A phenylalanine flanked by an aspartate and an arginine marks a loop on our target, a DUF5615 domain-containing protein from Geodermatophilaceae. The binder is a nanobody. Every structure and binding effect here is computed, and none is measured.

Target: MKLLLDEMIGPRVAQELRSRGFDAIAVAERADFRAVPDDAVLDLARVDGRVVVTVNVGDFVRLHQRSLTEGRQHSGIVMVTGQAFPQNRGFIGALVTALTAAAETSSLPGPGEIVYLRSASD

Starting nanobody: EVQLVESGGGLVQPGGSLRLSCTASGMSGYILLMGWYRQAPGNQRELAATIFIFGYAKYADSVKGRFTISRDKNTVYLQMNSLKPEDTAVYYCHLALGLSLTGSSDYWGQGTQVTVSS

Here is the predicted structure of the unmutated complex.
């Protein structure tokens, strides 16, 4: 399972996922990816065979809908809502736990699919 | 076996132009992005411009509006206009064949000197 975390999810989430054996890279970890628009992030993920993990739900919902009308399929999107994952002190731990659980239970999205990530406590 | 061949550097007066080129060979698979980094004496290497396989181009703020990056298959070009003394640096071609934090998918040219001086 290969993940690309959008710029707003900082590098520590990706680092922790990698320590657990997952292939995860955050946009924030590479200088050449900083400030890249969301549609380019989605294209980058598609070309490199990665599922996007994003807190920018609105933009990625619009991009998903556009992919359906244009027939250009992405490699999957995981939506991280502020309601399920408030950006407080527990955010990194909660997100890592939930992504790990989703990967272990085969709940991550396939090509062209979106998934709203559930907190592991739910 | 991956090779990057750079050309186009040199000495130019302020306000002048140069065009850098870099051709990549020896790769298996697709090129994710190509670009140019630069390093002035005493400074860290910094991104100047990069272009992705799907055509999106990105520039450092210091070169926006003056530099244009373009790509034709395995060759990347950097058109540098309105050159300033601050642009003096060694310019390194950069190639990525995938995402990696260890540099295992990243390749670098030997560098070409650009000097902007009256």
């Amino acid at each position: 399972m290969k993940l690309l975390l959008d710029e707003m999810i900082g590098p520590r989430v990706a680092q922790e996922l990698r320590s657990r054996g997952f292939d995860a890279i955050a946009v924030a970890e590479r200088a050449d990816f900083r400030a890249v628009p969301d549609d380019a992030v989605l294209d980058l993920a598609r070309v490199d065979g990665r599922v996007v993990v994003t807190v920018n739900v609105g933009d990625f919902v619009r991009l998903h809908q556009r992919s359906l009308t244009e027939g250009r399929q992405h490699s999957g999107i995981v939506m991280v809502t502020g309601q399920a994952f408030p950006q407080n002190r527990g955010f990194i731990g909660a997100l890592v736990t939930a992504l790990t659980a989703a990967a272990e239970t085969s709940s991550l999205p396939g090509p062209g699919e979106i998934v709203y990530l559930r907190s592991a406590s739910d | 076996e991956v090779q990057l061949v750079e050309s186009g550097g040199g000495l130019v007066q302020p306000g002048g132009s140069l065009r850098l080129s870099c051709t990549a060979s020896g790769m298996s698979g697709y090129i994710l992005l190509m670009g140019w980094y630069r390093q002035a004496p005493g400074n860290q290497r910094e991104l100047a411009a990069t272009i992705f396989i799907f055509g999106y181009a990105k520039y450092a703020d210091s070169v926006k509006g003056r530099f244009t990056i373009s790509r034709d298959k395995n060759t990347v070009y950097l058109q540098m206009n309105s050159l300033k003394p601050e642009d003096t640096a060694v310019y390194y071609c950069h190639l990525a064949l995938g995402l990696s934090l260890t540099g295992s998918s990243d390749y670098w040219g030997q560098g070409t000197q650009v000097t902007v001086s009256s």

Numbering is sequential along each chain rather than by an antibody scheme. Mutations are always in the nanobody, and each variant is compared with the best design so far, the parent sequence.

Problem: L33 in CDR1 and L99 in CDR3 touch the target's F33, while F54 in CDR2 rests on its A40, D43 and L44. What verdict would you give L33I+F54L+L99V?

Solution: Strongly unfavourable; predicted binding drops, and no reliable pose emerges. All three replacements are hydrophobic, so shape may matter, but the culprit is unclear.

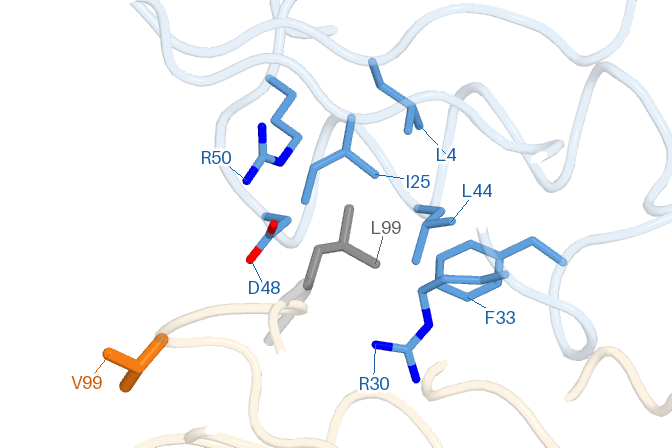
L99V laid onto the parent's pose near target F33, D48 and R50, with the old side chain gray, the new one orange and the target blue. Each close-up shows one of several predicted models, with close polar atoms joined by dashes; the text counts only contacts that most of the models share.

Problem: F54 lies on the target's helix, and L99 meets its F33, D48 and R50. Is F54Y+L99Y enhancing, neutral or detrimental?

Solution: Highly detrimental in the prediction, again without a credible pose. Tyrosine may be too bulky or polar at either position.

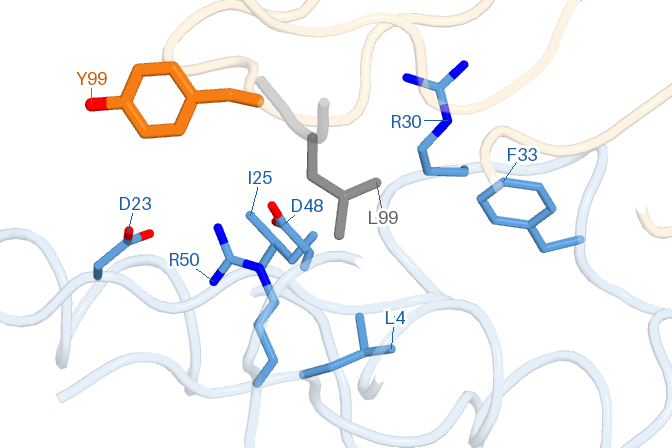
L99Y near target R30, F33, D48 and R50.

Problem: Y30 hydrogen-bonds to the backbone of target V47, L32 touches target L44 and V47, and F52 covers target F33, V36 and L44. Would I regret ordering Y30S+L32F+F52L?

Solution: Not really; predicted binding is about level, and the parent sequence stays. S30 only grazes the target, F32 reaches its V47 and D48, and L52 keeps its V36 and L44. Gains and losses may cancel.

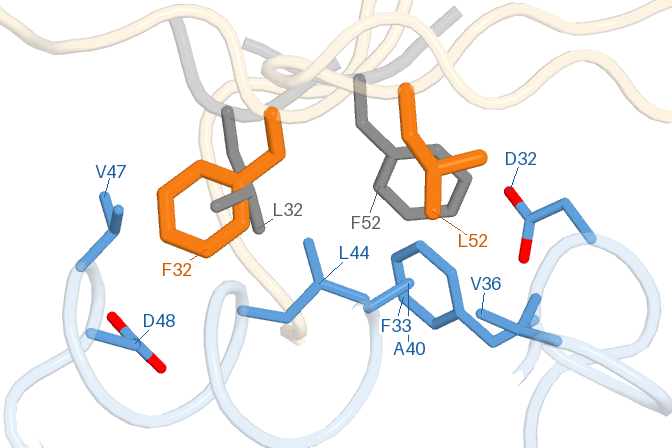
F52L and L32F near target F33, V36, L44 and V47.

Problem: Y30 and F52 hold hydrophobic contacts, while in CDR3 the S100 backbone hydrogen-bonds to target R30 and D106 salt-bridges it. True or false: Y30F+F52D+S100D+D106G would favor binding.

Solution: False; it is predicted to disfavor binding heavily, leaving no dependable pose. Plausible costs include placing a charge against hydrophobic residues at position 52 and removing the salt bridge.

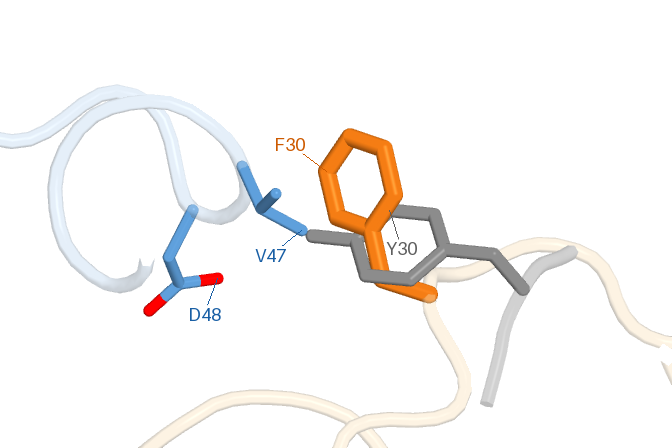
Y30F near target V47 and D48.

Problem: In CDR3, A96 and G98 only brush target R30, with G98 also near target D48. What is your verdict on A96F+G98S?

Solution: Favourable; predicted binding goes up, and this becomes the parent sequence. F96 packs against target R30 and F33, while S98 and the unchanged S104 hydrogen-bond to target D48. The ring probably fills empty space as the hydroxyls satisfy the carboxylate, outweighing contacts lost by Y30 and L99.

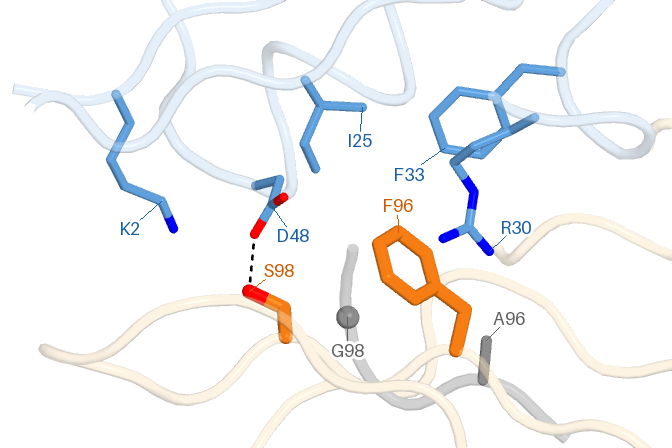
A96F and G98S near target R30, F33 and D48.

Problem: F52 now touches target V36 and L44, F54 target D43, and F96 target R30 and F33; T102 has no steady partner. How would you classify F52Y+F54V+F96W+T102I?

Solution: Very detrimental to predicted affinity. Y52 hydrogen-bonds to the backbone of target D32 and W96 also reaches that residue, but the pose shifts and both serine bonds to target D48 vanish. The larger aromatics may push the nanobody out of register.

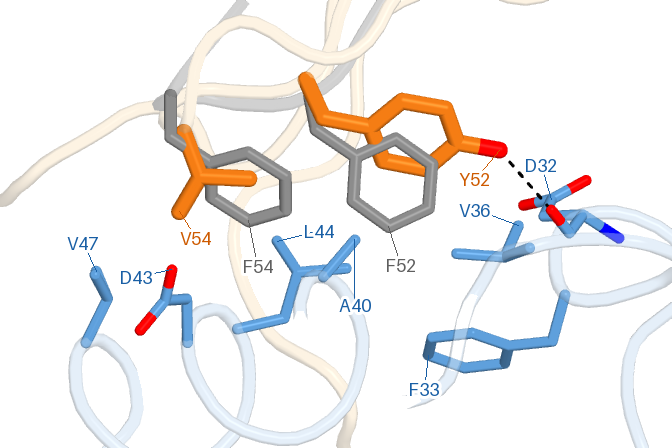
F52Y and F54V near target D32, V36, D43 and L44.

Problem: F54 leans on target D43, T102 is free, and G103 skims target D23. Is F54N+T102R+G103P an order I'd regret?

Solution: Probably; predicted binding gets worse. N54 hydrogen-bonds to target D43, while R102 and P103 find no partner. That bond seems poor compensation for losing L32 on target V47, F96 on target F33 and S104's bond to target D48.

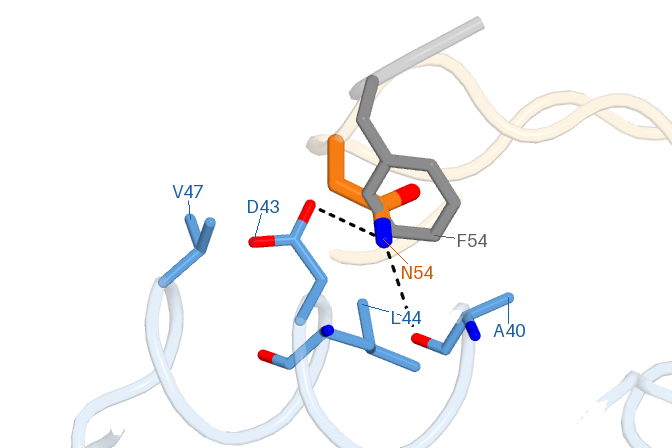
F54N near target A40, D43 and L44.

Problem: Y30 currently has no stable contact, and I53 in CDR2 touches target V47. True or false: Y30D+I53V would favor binding.

Solution: True, by prediction, and both mutations join the parent sequence. V53 keeps the hydrophobic contact with one less carbon, and D30 remains unengaged. The contacts do not explain the gain.

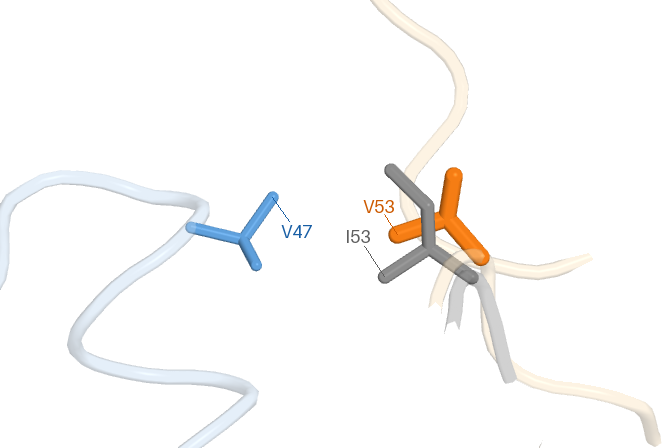
I53V beside target V47.

Problem: S100, L101 and T102 in CDR3 now make no lasting contact. What verdict does S100P+L101G+T102G deserve?

Solution: Favourable; computed binding rises, and all three are kept. G102 merely grazes target D23, and S104 even loses hydrogen bonds to target D48 and R50. Proline restricts the backbone and glycine permits unusual turns, so loop shape may be responsible.

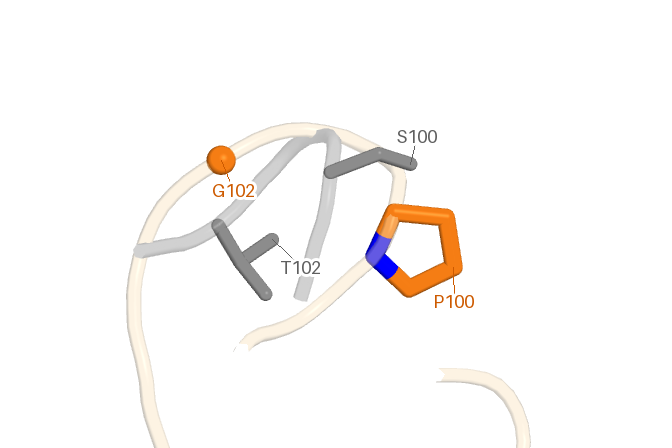
T102G and S100P, with no target residue close enough to draw.

Problem: L32 touches target D48, and S98 hydrogen-bonds to it. F52 covers target F33, V36 and L44, and Y56 in CDR2 covers target V36, P37 and A40. How would you classify L32K+F52R+Y56I+S98L?

Solution: Severely detrimental in the model, with no trustworthy pose. Arginine likely suits that hydrophobic patch poorly, and leucine cannot replace serine's hydrogen bond, though no single cause is isolated.

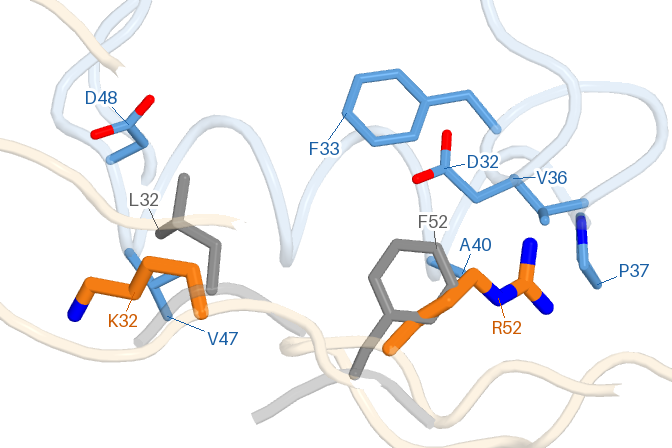
F52R and L32K laid onto the parent's pose near target F33, V36, V47 and D48.

Problem: L33 touches target D32 and F33, F54 spans the target's helix from A40 to V47, and the G103 backbone hydrogen-bonds to target D23. Would I regret L33S+F54G+G103P?

Solution: Not really; predicted binding hardly moves, and the parent sequence stands. The new residues make only glancing contact, but D30 and L32 settle onto target V47. That may offset the missing ring.

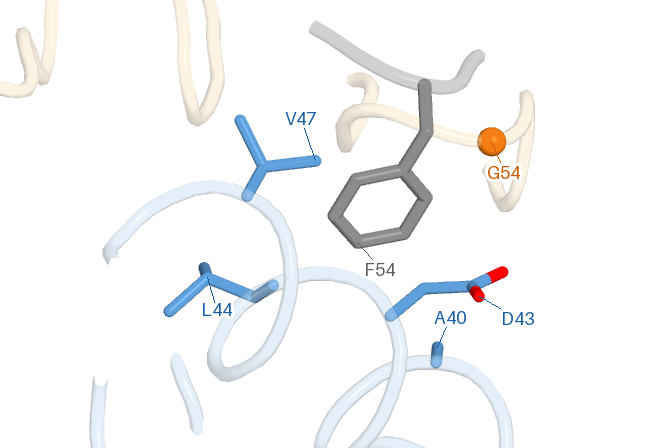
F54G near target A40, D43, L44 and V47.

Problem: L33, F54 and G103 have those same contacts, and F52 sits on target F33, V36 and L44. True or false: L33S+F52L+F54G+G103P would favor binding.

Solution: True in the prediction, and all four enter the parent sequence. L52 keeps target V36 and L44, S33 hydrogen-bonds to target D32, and V53 gains target L44. Only F52L separates this from the previous variant, so it earns the credit in this background. The smaller side chain may let its neighbours seat more closely.

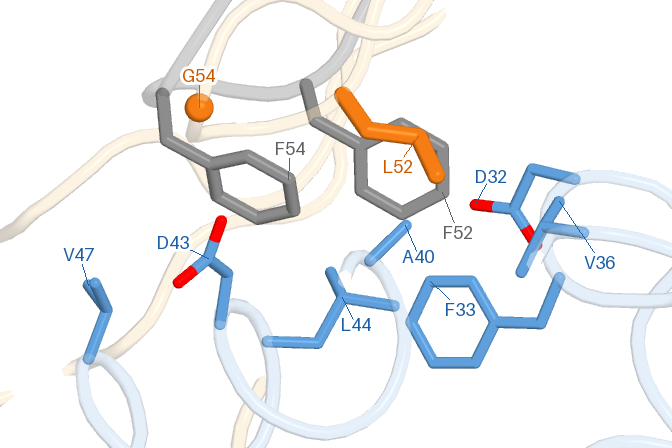
F52L and F54G near target V36, D43 and L44.

Problem: L52 touches target V36 and L44, and F96 target I25, R30 and F33. G102 brushes target K2, and D106 salt-bridges target R30. Your verdict on L52F+F96M+G102S+D106G?

Solution: Very unfavourable; predicted binding falls sharply. F52 regains target F33, but the pose moves and S33 leaves target D32. M96 retains only target F33, while S102 and G106 engage nothing. Losing both the ring and the charge at target R30 probably hurts.

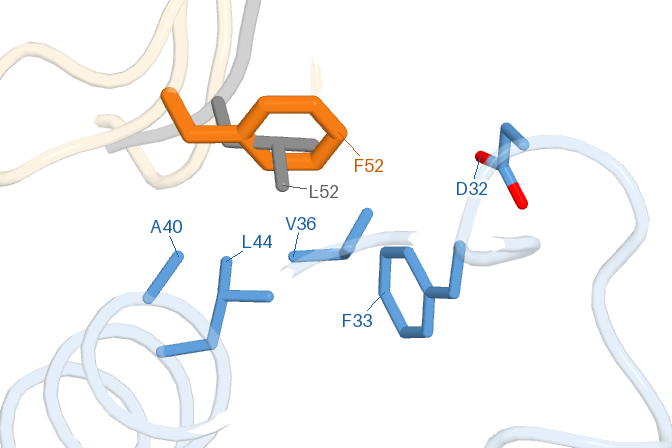
L52F near target F33, V36 and L44.

Problem: L32 rests on target V47 and D48, while F96 and D106 share target R30. Is L32K+F96Y+D106V enhancing, neutral or detrimental?

Solution: Strongly detrimental to modelled affinity. K32 salt-bridges target D48 but leaves its V47, Y96 loses its I25, and V106 hardly reaches its R30. The new ion pair apparently cannot cover those losses.

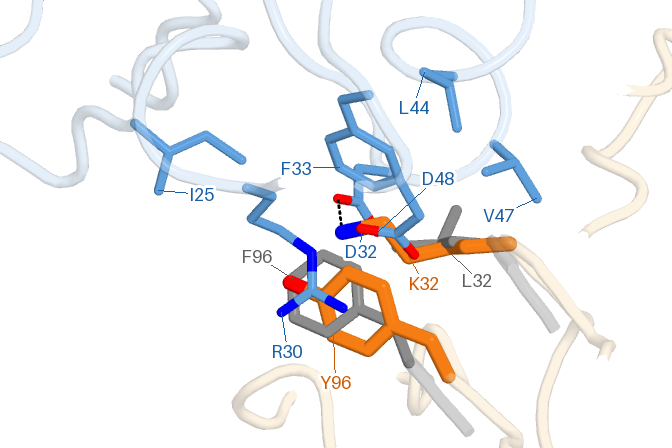
L32K and F96Y near target I25, R30, F33 and D48.

Problem: L32 borders target V47 and D48, Y56 covers target V36, P37 and A40, and F96 lies against target I25, R30 and F33. Would I regret ordering L32E+Y56S+F96W?

Solution: Probably; predicted binding is far worse, with no convincing pose. Glutamate may repel target D48, serine offers little packing surface, and tryptophan may crowd its site.

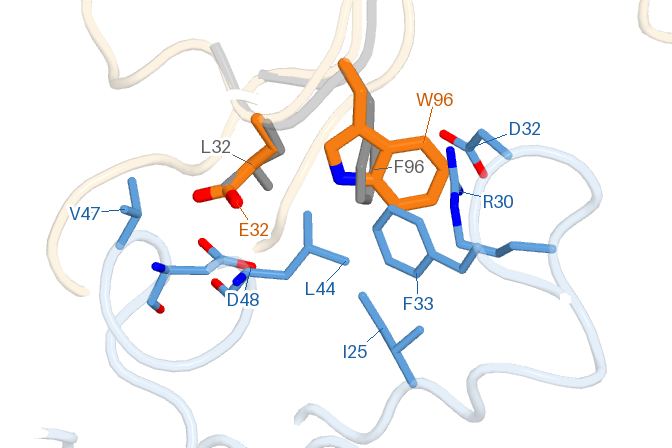
F96W and L32E laid onto the parent's pose near target R30, F33, V47 and D48.

Problem: In CDR2, T50 touches target D32 and K58 hydrogen-bonds to the backbone of target A31 and R34. S104 hydrogen-bonds to target D48. True or false: T50E+K58Y+S104D would favor binding.

Solution: False; it is expected to disfavor binding greatly. D104 salt-bridges target R50, but E50 puts a negative charge beside target D32, and Y58 merely leans on target R34. Repulsion and lost hydrogen bonds probably dominate.

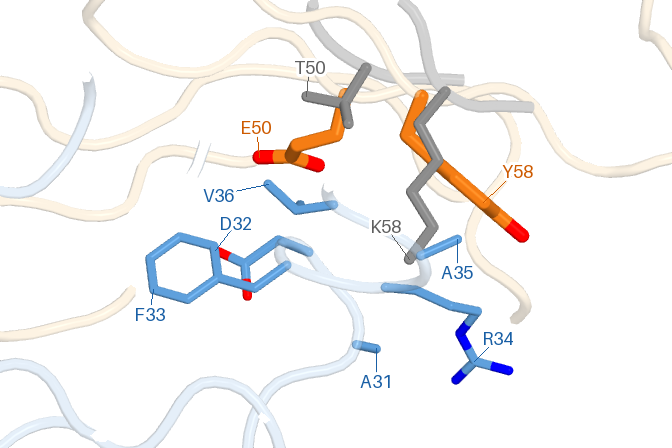
K58Y and T50E near target A31, D32 and R34.

Problem: V53 touches target L44 and V47, and S104 bonds to target D48. What verdict would you give V53R+S104L?

Solution: Unfavourable; predicted binding goes down. R53 salt-bridges target D48 and hydrogen-bonds to the backbone of target V47, while L104 meets target R18 and I25. However, D30 and L32 slip off target V47, and D30 ends up near the like-charged target D48, which may outweigh the gains.

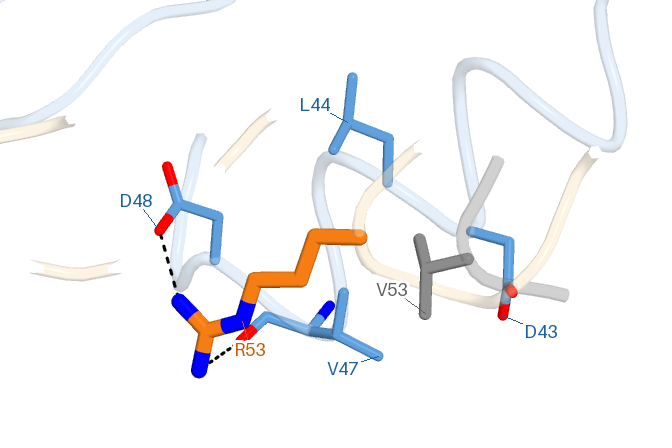
V53R near target L44, V47 and D48.

The best design overall is the parent sequence formed by L33S+F52L+F54G+G103P, which also carries A96F+G98S, Y30D+I53V and S100P+L101G+T102G. Its predicted binding is far better than the start's, with a confidently modelled interface.

Final nanobody: EVQLVESGGGLVQPGGSLRLSCTASGMSGDILSMGWYRQAPGNQRELAATILVGGYAKYADSVKGRFTISRDKNTVYLQMNSLKPEDTAVYYCHLFLSLPGGPSSDYWGQGTQVTVSS

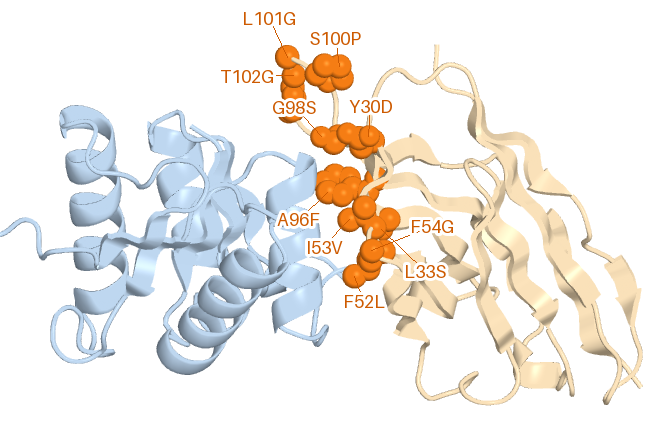
The final complex, with the target pale blue, the nanobody pale orange and side chains that differ from the start as orange spheres.

So what does this target want? The predictions favor compact hydrophobic side chains, L32, L52 and V53, along its V36, L44 and V47, with Y56 covering its P37 and A40. They favor F96 against the target's I25, R30 and F33, and D106 paired with that arginine. Small hydroxyl residues suit the acids: S33 and T50 at target D32, and S98 and S104 at target D48. K58 holds the target loop's backbone, while framework Y37 and L47 touch its A31. Position 54 can do without a ring, and positions 100 to 103 accept proline and glycine.

Most mutations come in groups, so the warnings are inferences. The predictions argue against charges at positions 32, 52 and 53, an acid at 50, replacing F96 or D106, and giving up existing packing to gain a salt bridge.